Side-chain swaps in a nanobody designed against ClpS

The target was the bacterial ATP-dependent Clp protease adapter protein ClpS, and the binder was a nanobody (VHH). Every structure and outcome described here came from computation, and none was measured in an experiment.

Target sequence: MVAKGSDFETEIKEEIIVAEPRRFKVILLNDDYSTMDFVVEVLMVIFNKNFDEALGVMLKVHNEGRGVCGIYPYDVAETKVSQVKKKAEESGFPLRAILEEC

Starting design: EVQLLESGGGEVQPGGSLRLSCAASGFTISTSIMSWYRQAPGKQREWVSTIFSSGTTFYAESVKGRFTISRDNAKNTLYLQMSSLRAEDTAVYYCAKPGRLKRLTGEIEDLFYWGQGTLVTVKP

Folding the sequences together gives this model.
Amino acid sequence: MVAKGSDFETEIKEEIIVAEPRRFKVILLNDDYSTMDFVVEVLMVIFNKNFDEALGVMLKVHNEGRGVCGIYPYDVAETKVSQVKKKAEESGFPLRAILEEC
Amino acid sequence: EVQLLESGGGEVQPGGSLRLSCAASGFTISTSIMSWYRQAPGKQREWVSTIFSSGTTFYAESVKGRFTISRDNAKNTLYLQMSSLRAEDTAVYYCAKPGRLKRLTGEIEDLFYWGQGTLVTVKP
């Protein structure tokens, strides 16, 4: 009777599903100084985009003022924002990213 | 005007090697992102590799460790060294340069200047 592992696995799965981590968008913001090459490089290096994907996000940043780079749990999203800041500083650009909860 | 001319394609046995070249004119290759794409019969054009003006390189997972993108700035020429070739690498290979952002229409292919392509056939 109690030997049905599905009951325990179901409770564990339901708790894990119900307790899913909060998810955050990482959003790249347009500016007047960061180059297309740099923005695309950031998207490929930090966000693991392939080239076509990176161009698509860069286009949204250019045309709409902002573009979603990815969706992550808070700690990962915060790390990604920090990585963008560090890479931009190293390259002399003002490019920035922000977090928005989903 | 921007022109891209690929060469170096041909027939090769599995496990073989080829080097593709892309002679560029109308711009300085070292100041641009440059990419290789390929298109197998009946399939969509797919990204293969990119080199940034910084020299940083990226590769599609399917070619990592087998292909090397490089350039010769004095000759204004982009290269793709292909090794350990497989049947799935059979395709027309294109070099590509991003265009101007001011005239973007939202289609990715419209962002590029393309060469005419060079055919690579890996025999069974």

Residues are numbered sequentially along each chain, not by an antibody scheme. In the starting model, the nanobody lay against a largely helical surface, with its I33, Y37, W47, T50 and F112 gathered around target F51. Framework Y37 also hydrogen-bonded to target D52. From CDR2, F52 and F58 covered target V40, E41, M44 and V45, while T56 hydrogen-bonded to that glutamate. CDR3 reached target M36, L55 and L59. Each variant was made from, and compared with, the best design so far, called the template.

1. L104F and I108P, both in CDR3, left predicted affinity about level. L104 had rested on target L59, whereas the phenylalanine only grazed target N63. Proline gave up the contact that I108 had made with target L55. These contacts do not explain why the losses cost so little. The starting design remained the template.

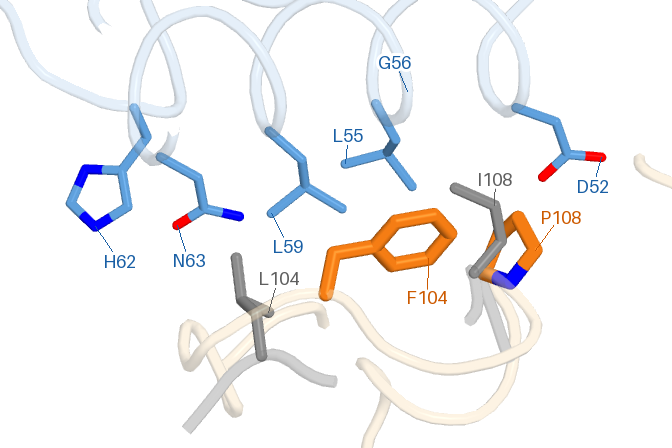
L104F and I108P near target L55, L59 and N63, with old side chains in gray, new ones in orange and target residues in blue. Throughout, dashed lines are the polar contacts of just the one model drawn; the text goes by what most predictions agree on, which may be fewer bonds.

2. With S53N and F58L in CDR2, predicted affinity fell. S53 had only brushed target D37, while F58 had lain against target M44 and V45. The variant could not be placed reliably, so its new contacts were unknown. Losing the aromatic ring may have uncovered a nonpolar patch, but neither swap was tested alone.

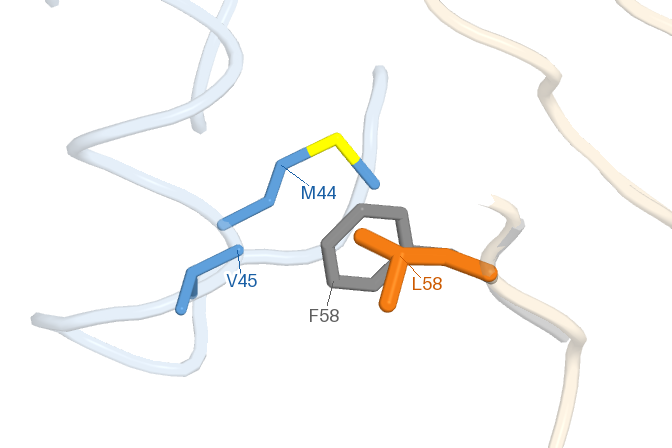
F58L beside target M44 and V45.

3. The pair S53E and S54Y lowered predicted affinity. The two CDR2 serines had lightly touched target D37 and E41, respectively, and no dependable pose emerged for their replacements. Glutamate might have been repelled by these acidic neighbours, or tyrosine might have crowded the edge of the site.

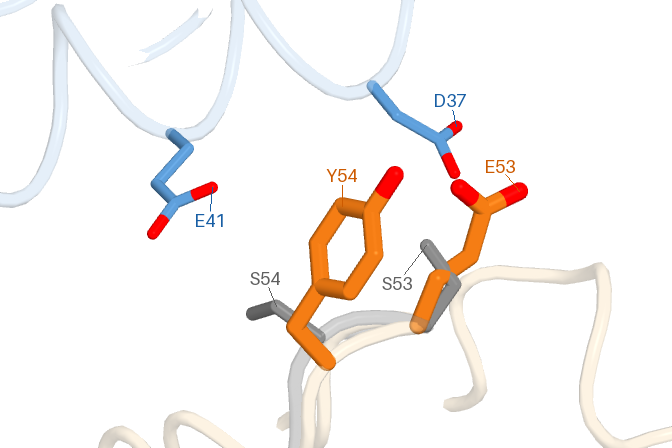
S53E and S54Y, laid onto the template's pose, near target D37 and E41.

4. After the CDR1 swap I33K, predicted affinity dropped. Isoleucine had fitted against target D37, V40 and F51; with lysine, the binding geometry was uncertain. Although the aspartate offered a possible salt bridge, the valine and phenylalanine probably made this a poor place to bury a charge.

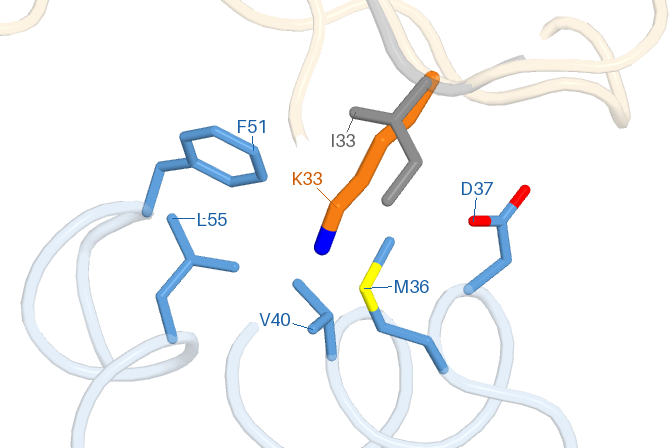
I33K, superimposed on the template's pose, among target D37, V40 and F51.

5. F112L, in CDR3, raised predicted affinity sharply. Leucine met the same target residues as phenylalanine had, F51 and L55, so the contacts alone do not account for the gain. A smaller, branched side chain may have fitted between them with less strain than a rigid ring. This variant became the template.

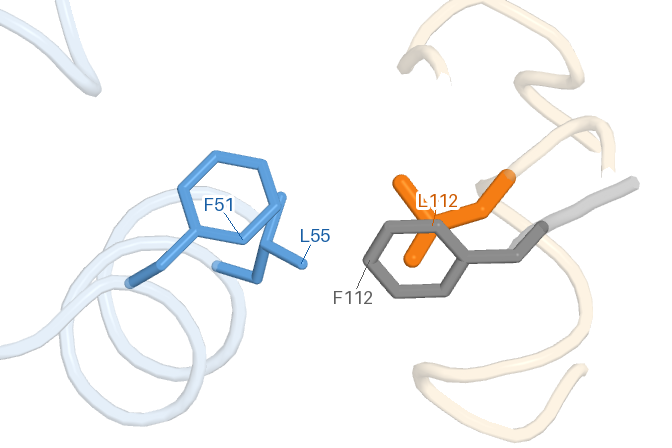
F112L against target F51 and L55.

6. Combining G99A and L101M in CDR3 made little difference to predicted affinity. Position 99 skimmed target M36 as either glycine or alanine. L101 had leaned on that same residue, and its replacement found no lasting partner, suggesting that this contact was dispensable. Neither swap was kept.

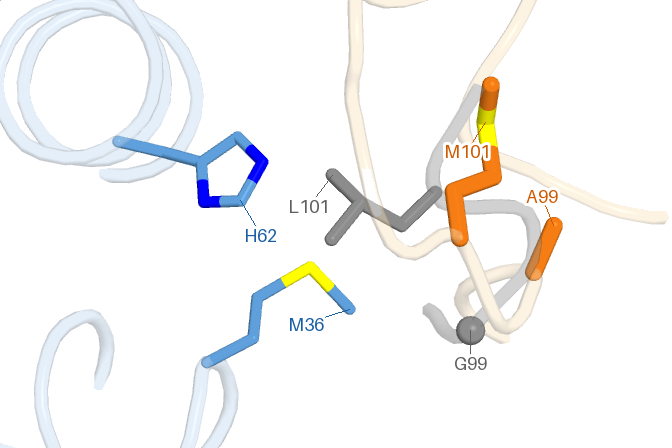
G99A and L101M near target M36 and H62.

7. I108H brought a steep fall in predicted affinity. The CDR3 isoleucine had sat against target L55, and the histidine variant had no trustworthy pose. Since proline had been tolerated here in variant 1, loss of that contact seemed an incomplete explanation. More likely, the polar imidazole ring was itself hard to accommodate.

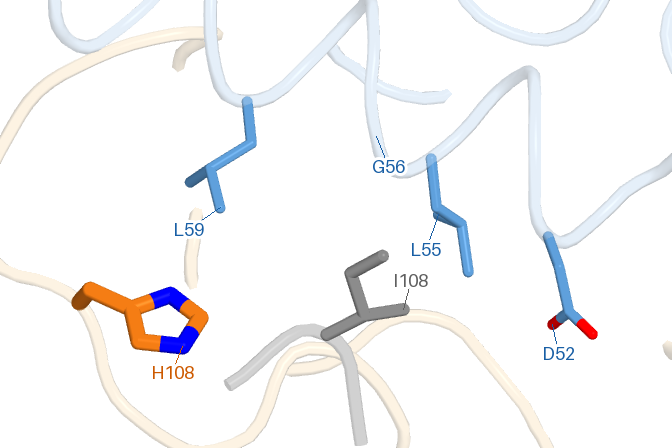
I108H, laid onto the template's pose, beside target D52, L55, G56 and L59.

8. When F52K was paired with I108M, predicted affinity fell heavily. Binder F52 had covered target V40, E41 and M44, and I108 had met target L55. The new complex was too uncertain to assign contacts. Any attraction between lysine and target E41 was apparently insufficient, though the loss could have come from either swap.

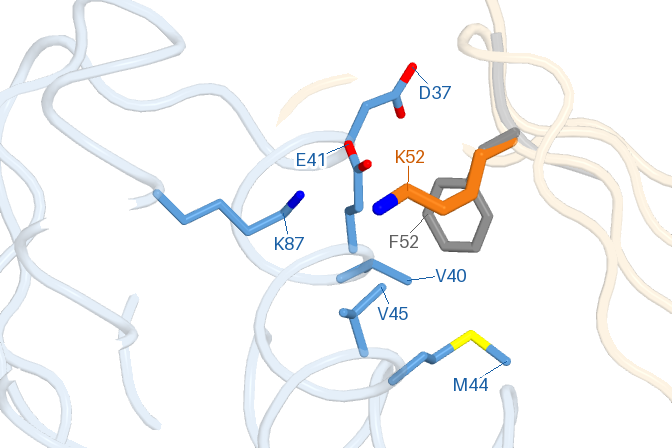
F52K, superimposed on the template's pose, near target V40, E41 and M44.

9. F58N and G99P together reduced predicted affinity greatly. In CDR2, asparagine retained target M44 but lost V45, while position 99 still only grazed target M36. CDR3 contacts also shifted: L104 gained target N30 and V39 and a backbone hydrogen bond with target S34, while I108 left target L55. Proline may have redirected the loop, but its effect could not be separated from removal of the ring at 58.

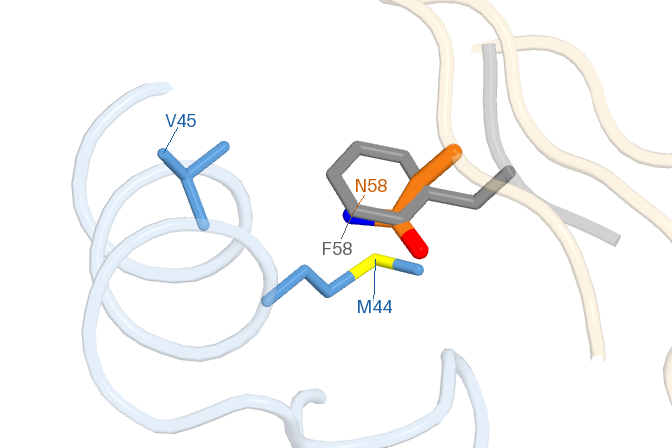
F58N beside target M44 and V45.

10. With S35D in CDR1, predicted affinity dropped steeply. Both serine and aspartate lay against target F51, so the partner was unchanged. The likely cost was chemical: a carboxylate pressed against a phenyl ring sheds water without receiving hydrogen bonds in return.

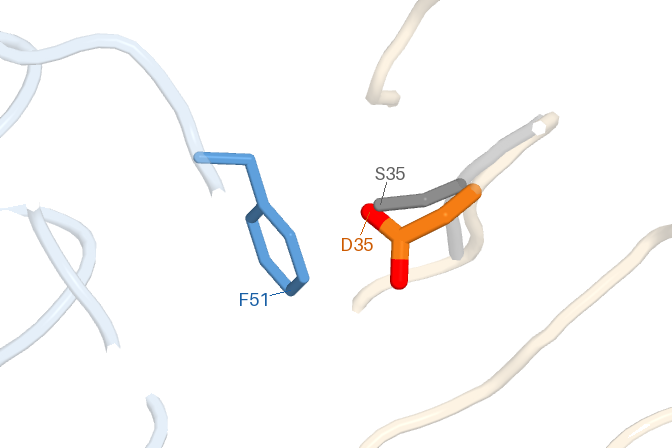
S35D next to target F51.

11. S35G, at the same position, caused a large fall in predicted affinity. Glycine no longer held contact with target F51, and binder I108 lost target L55 as well. Taken with the aspartate result, this suggested that the site needed a small, uncharged side chain, and that glycine left a gap or loosened the backbone.

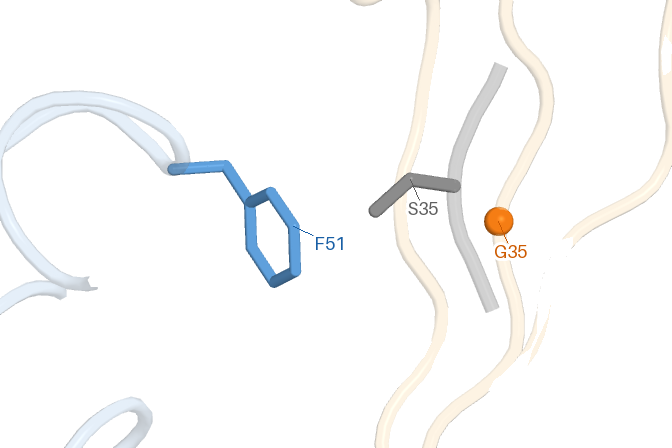
S35G next to target F51.

12. F52L in CDR2 and G106P in CDR3 raised predicted affinity. Where phenylalanine had pressed on target V40, E41 and M44, leucine only skimmed E41, M44 and V45. Position 106 stayed at the fringe of target L59. Elsewhere, the I33 backbone gained a hydrogen bond to target D37 and L111 reached target M36 and M58, while W47 lost target M44 and F58 lost target V45. The nanobody may have settled into a better overall fit. Both swaps entered the template.

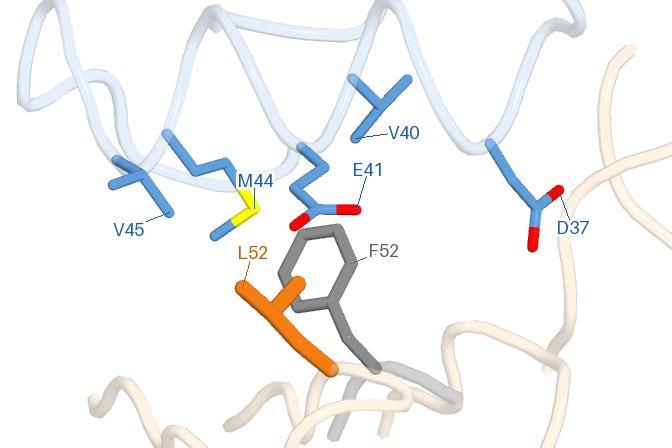
F52L among target V40, E41, M44 and V45.

13. The CDR3 swaps P106W and L112Y sent predicted affinity sharply down. P106 had been marginal to target L59, whereas L112 had nestled against target F51 and L55. No reliable pose was obtained. Tyrosine restored a ring where leucine had outperformed phenylalanine, making it a plausible cause, although the bulky tryptophan could also have contributed.

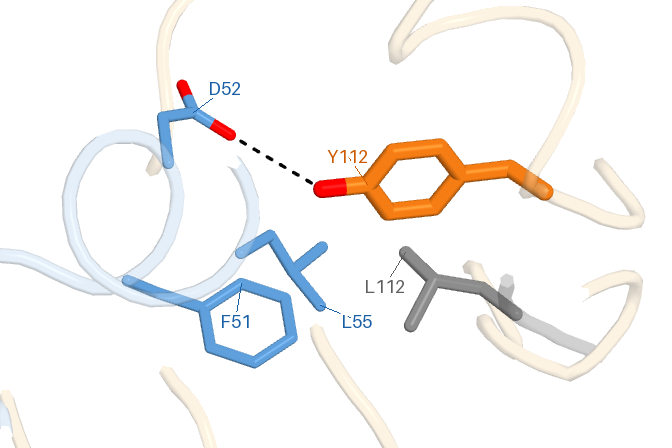
L112Y near target F51, D52 and L55.

14. On reverting proline with P106G, predicted affinity held steady. Either residue just brushed target L59, and binder I108 exchanged target G56 for D52. Because this variant retained L52 without the proline, it pointed to F52L as the main source of the gain in variant 12. The template kept P106.

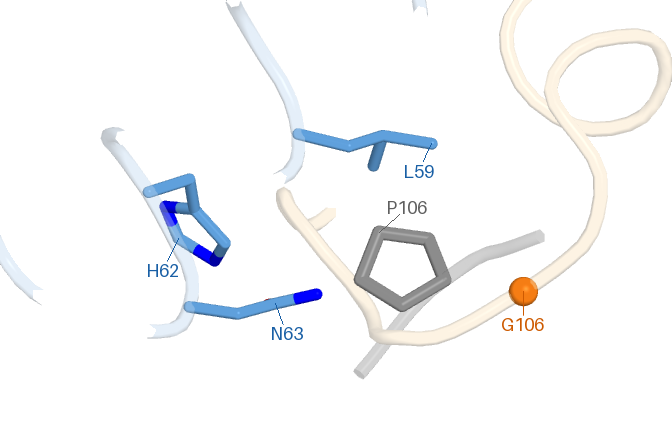
P106G near target L59, H62 and N63.

15. I33L left predicted affinity essentially unchanged. Leucine preserved the packing against target D37, V40 and F51 and the backbone hydrogen bond to D37. Binder L52 gained target E41 and L101 gained target M58, while T50 and P98 lost target F51 and I108 lost target G56. An aliphatic side chain of equal size evidently served about as well, and I33 stayed.

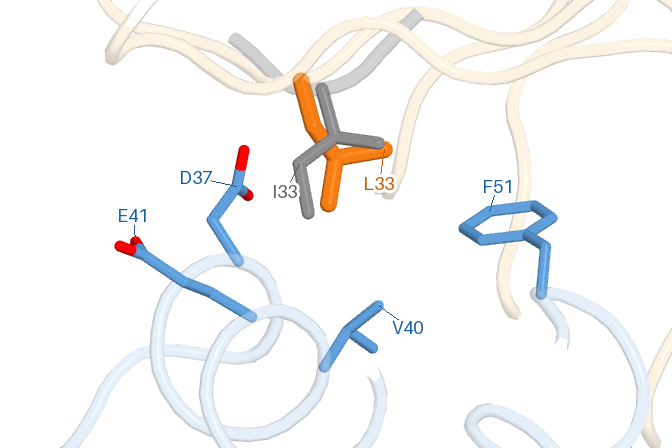
I33L against target D37, V40 and F51.

16. With I33W and T105I, predicted affinity declined. Tryptophan maintained the contacts of I33. In CDR3, T105 had scarcely reached target N63, whereas isoleucine made a backbone hydrogen bond to it and lay against target L59 and H62. Other gains included a hydrogen bond from S53 to target D37, but T50 lost target M44 and P98 lost target M36 and F51. The large ring may have disturbed central packing, though the swaps were not separated.

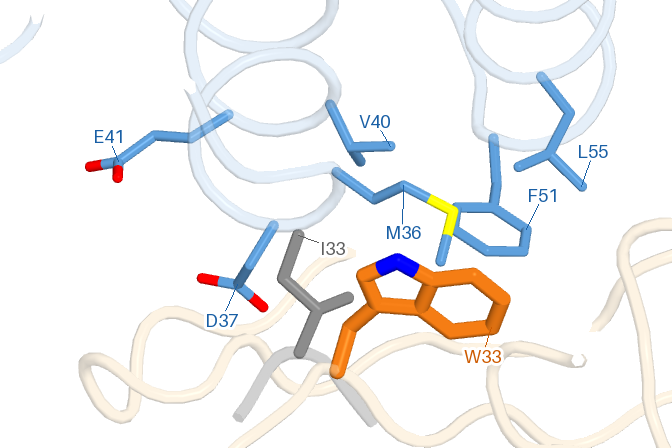
I33W among target M36, D37, V40 and F51.

17. I33Y with I108L lowered predicted affinity by a wide margin. Tyrosine kept the contacts of I33 and added target M36, while leucine held target L55 but lost G56. Binder T50 and P98 lost the same partners as in variant 16. That repetition suggested that an aromatic residue at 33 displaced its neighbours, but the share due to I108L was unknown.

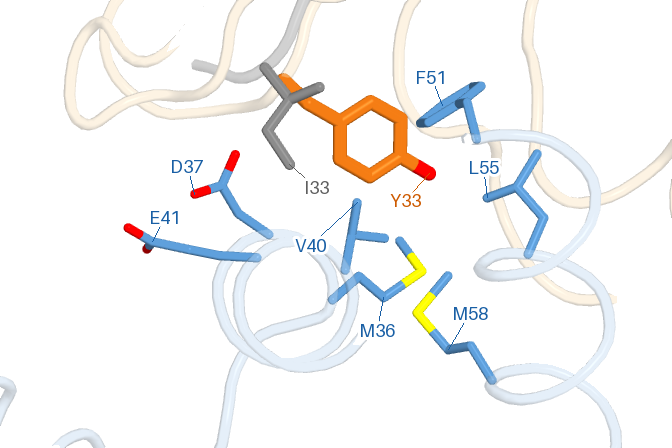
I33Y among target M36, D37, V40 and F51.

18. Following P98L in CDR3, predicted affinity rose. Proline had contacted target M36, D37 and F51; leucine instead lay against D37 and V40, and binder L111 lost target M36. The longer side chain may have filled the space beside the valine better, or removing proline may have relaxed the base of the loop. The swap was carried forward.

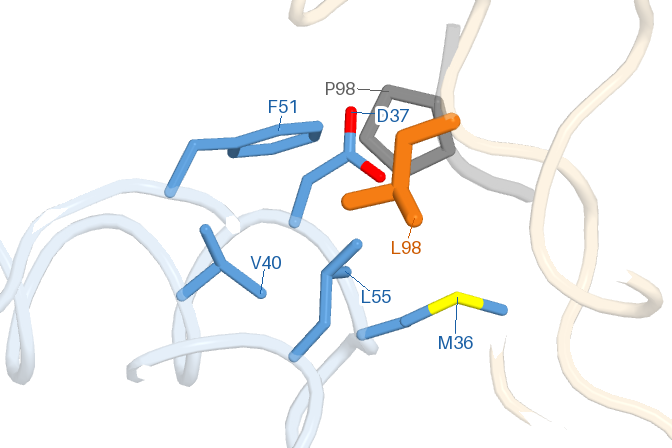
P98L near target M36, D37, V40 and F51.

19. T57I and E107S produced no appreciable change in predicted affinity. Position 57 in CDR2 had no persistent target partner before or after, and position 107 in CDR3 only grazed target L59 in either form. Both probably lay too far toward the periphery for these changes to matter, and the template was retained.

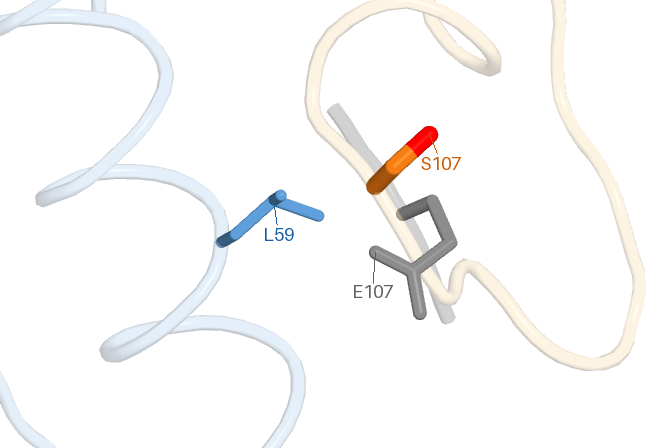
E107S near target L59.

The best design overall was variant 18, which carried F52L, P98L, G106P and F112L. Its predicted affinity was far above that of the start, and its interface was modelled with confidence.

Final design: EVQLLESGGGEVQPGGSLRLSCAASGFTISTSIMSWYRQAPGKQREWVSTILSSGTTFYAESVKGRFTISRDNAKNTLYLQMSSLRAEDTAVYYCAKLGRLKRLTPEIEDLLYWGQGTLVTVKP

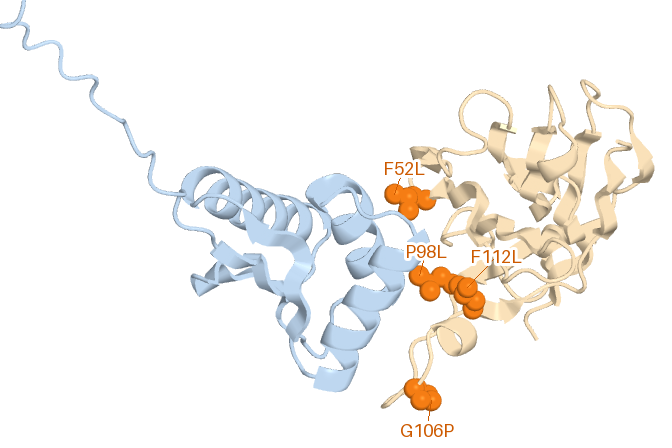
The final complex, with ClpS in pale blue, the nanobody in pale orange and the side chains that differ from the start as orange spheres.

The predictions favored a binder that enclosed target F51 with closely fitted, uncharged side chains, supplied here by I33, S35, Y37, W47, T50 and L112, with Y37 also hydrogen-bonding to target D52. Binder I108, L111 and L112 covered target L55, I33 and L98 met target D37 and V40, and T50 and F58 held target M44.

Medium-sized aliphatic residues suited much of this surface: isoleucine or leucine at binder position 33, leucine over phenylalanine at 52 and 112, and leucine over proline at 98. Serine was preferred at 35. Keeping F58 and I108 was the safer choice, although F58 was only replaced in paired swaps. Binder positions 57, 101 and 107 tolerated the changes tried, and 106 accepted glycine or proline.

The models disfavored lysine at binder position 33, aspartate or glycine at 35, and histidine at 108. Paired swaps also cautioned, less conclusively, against aromatic rings at 33, lysine at 52, glutamate at 53 and proline at 99. Added bulk and extra contacts did not reliably raise predicted affinity, and each improvement came with a leucine placed at the target's largely nonpolar face.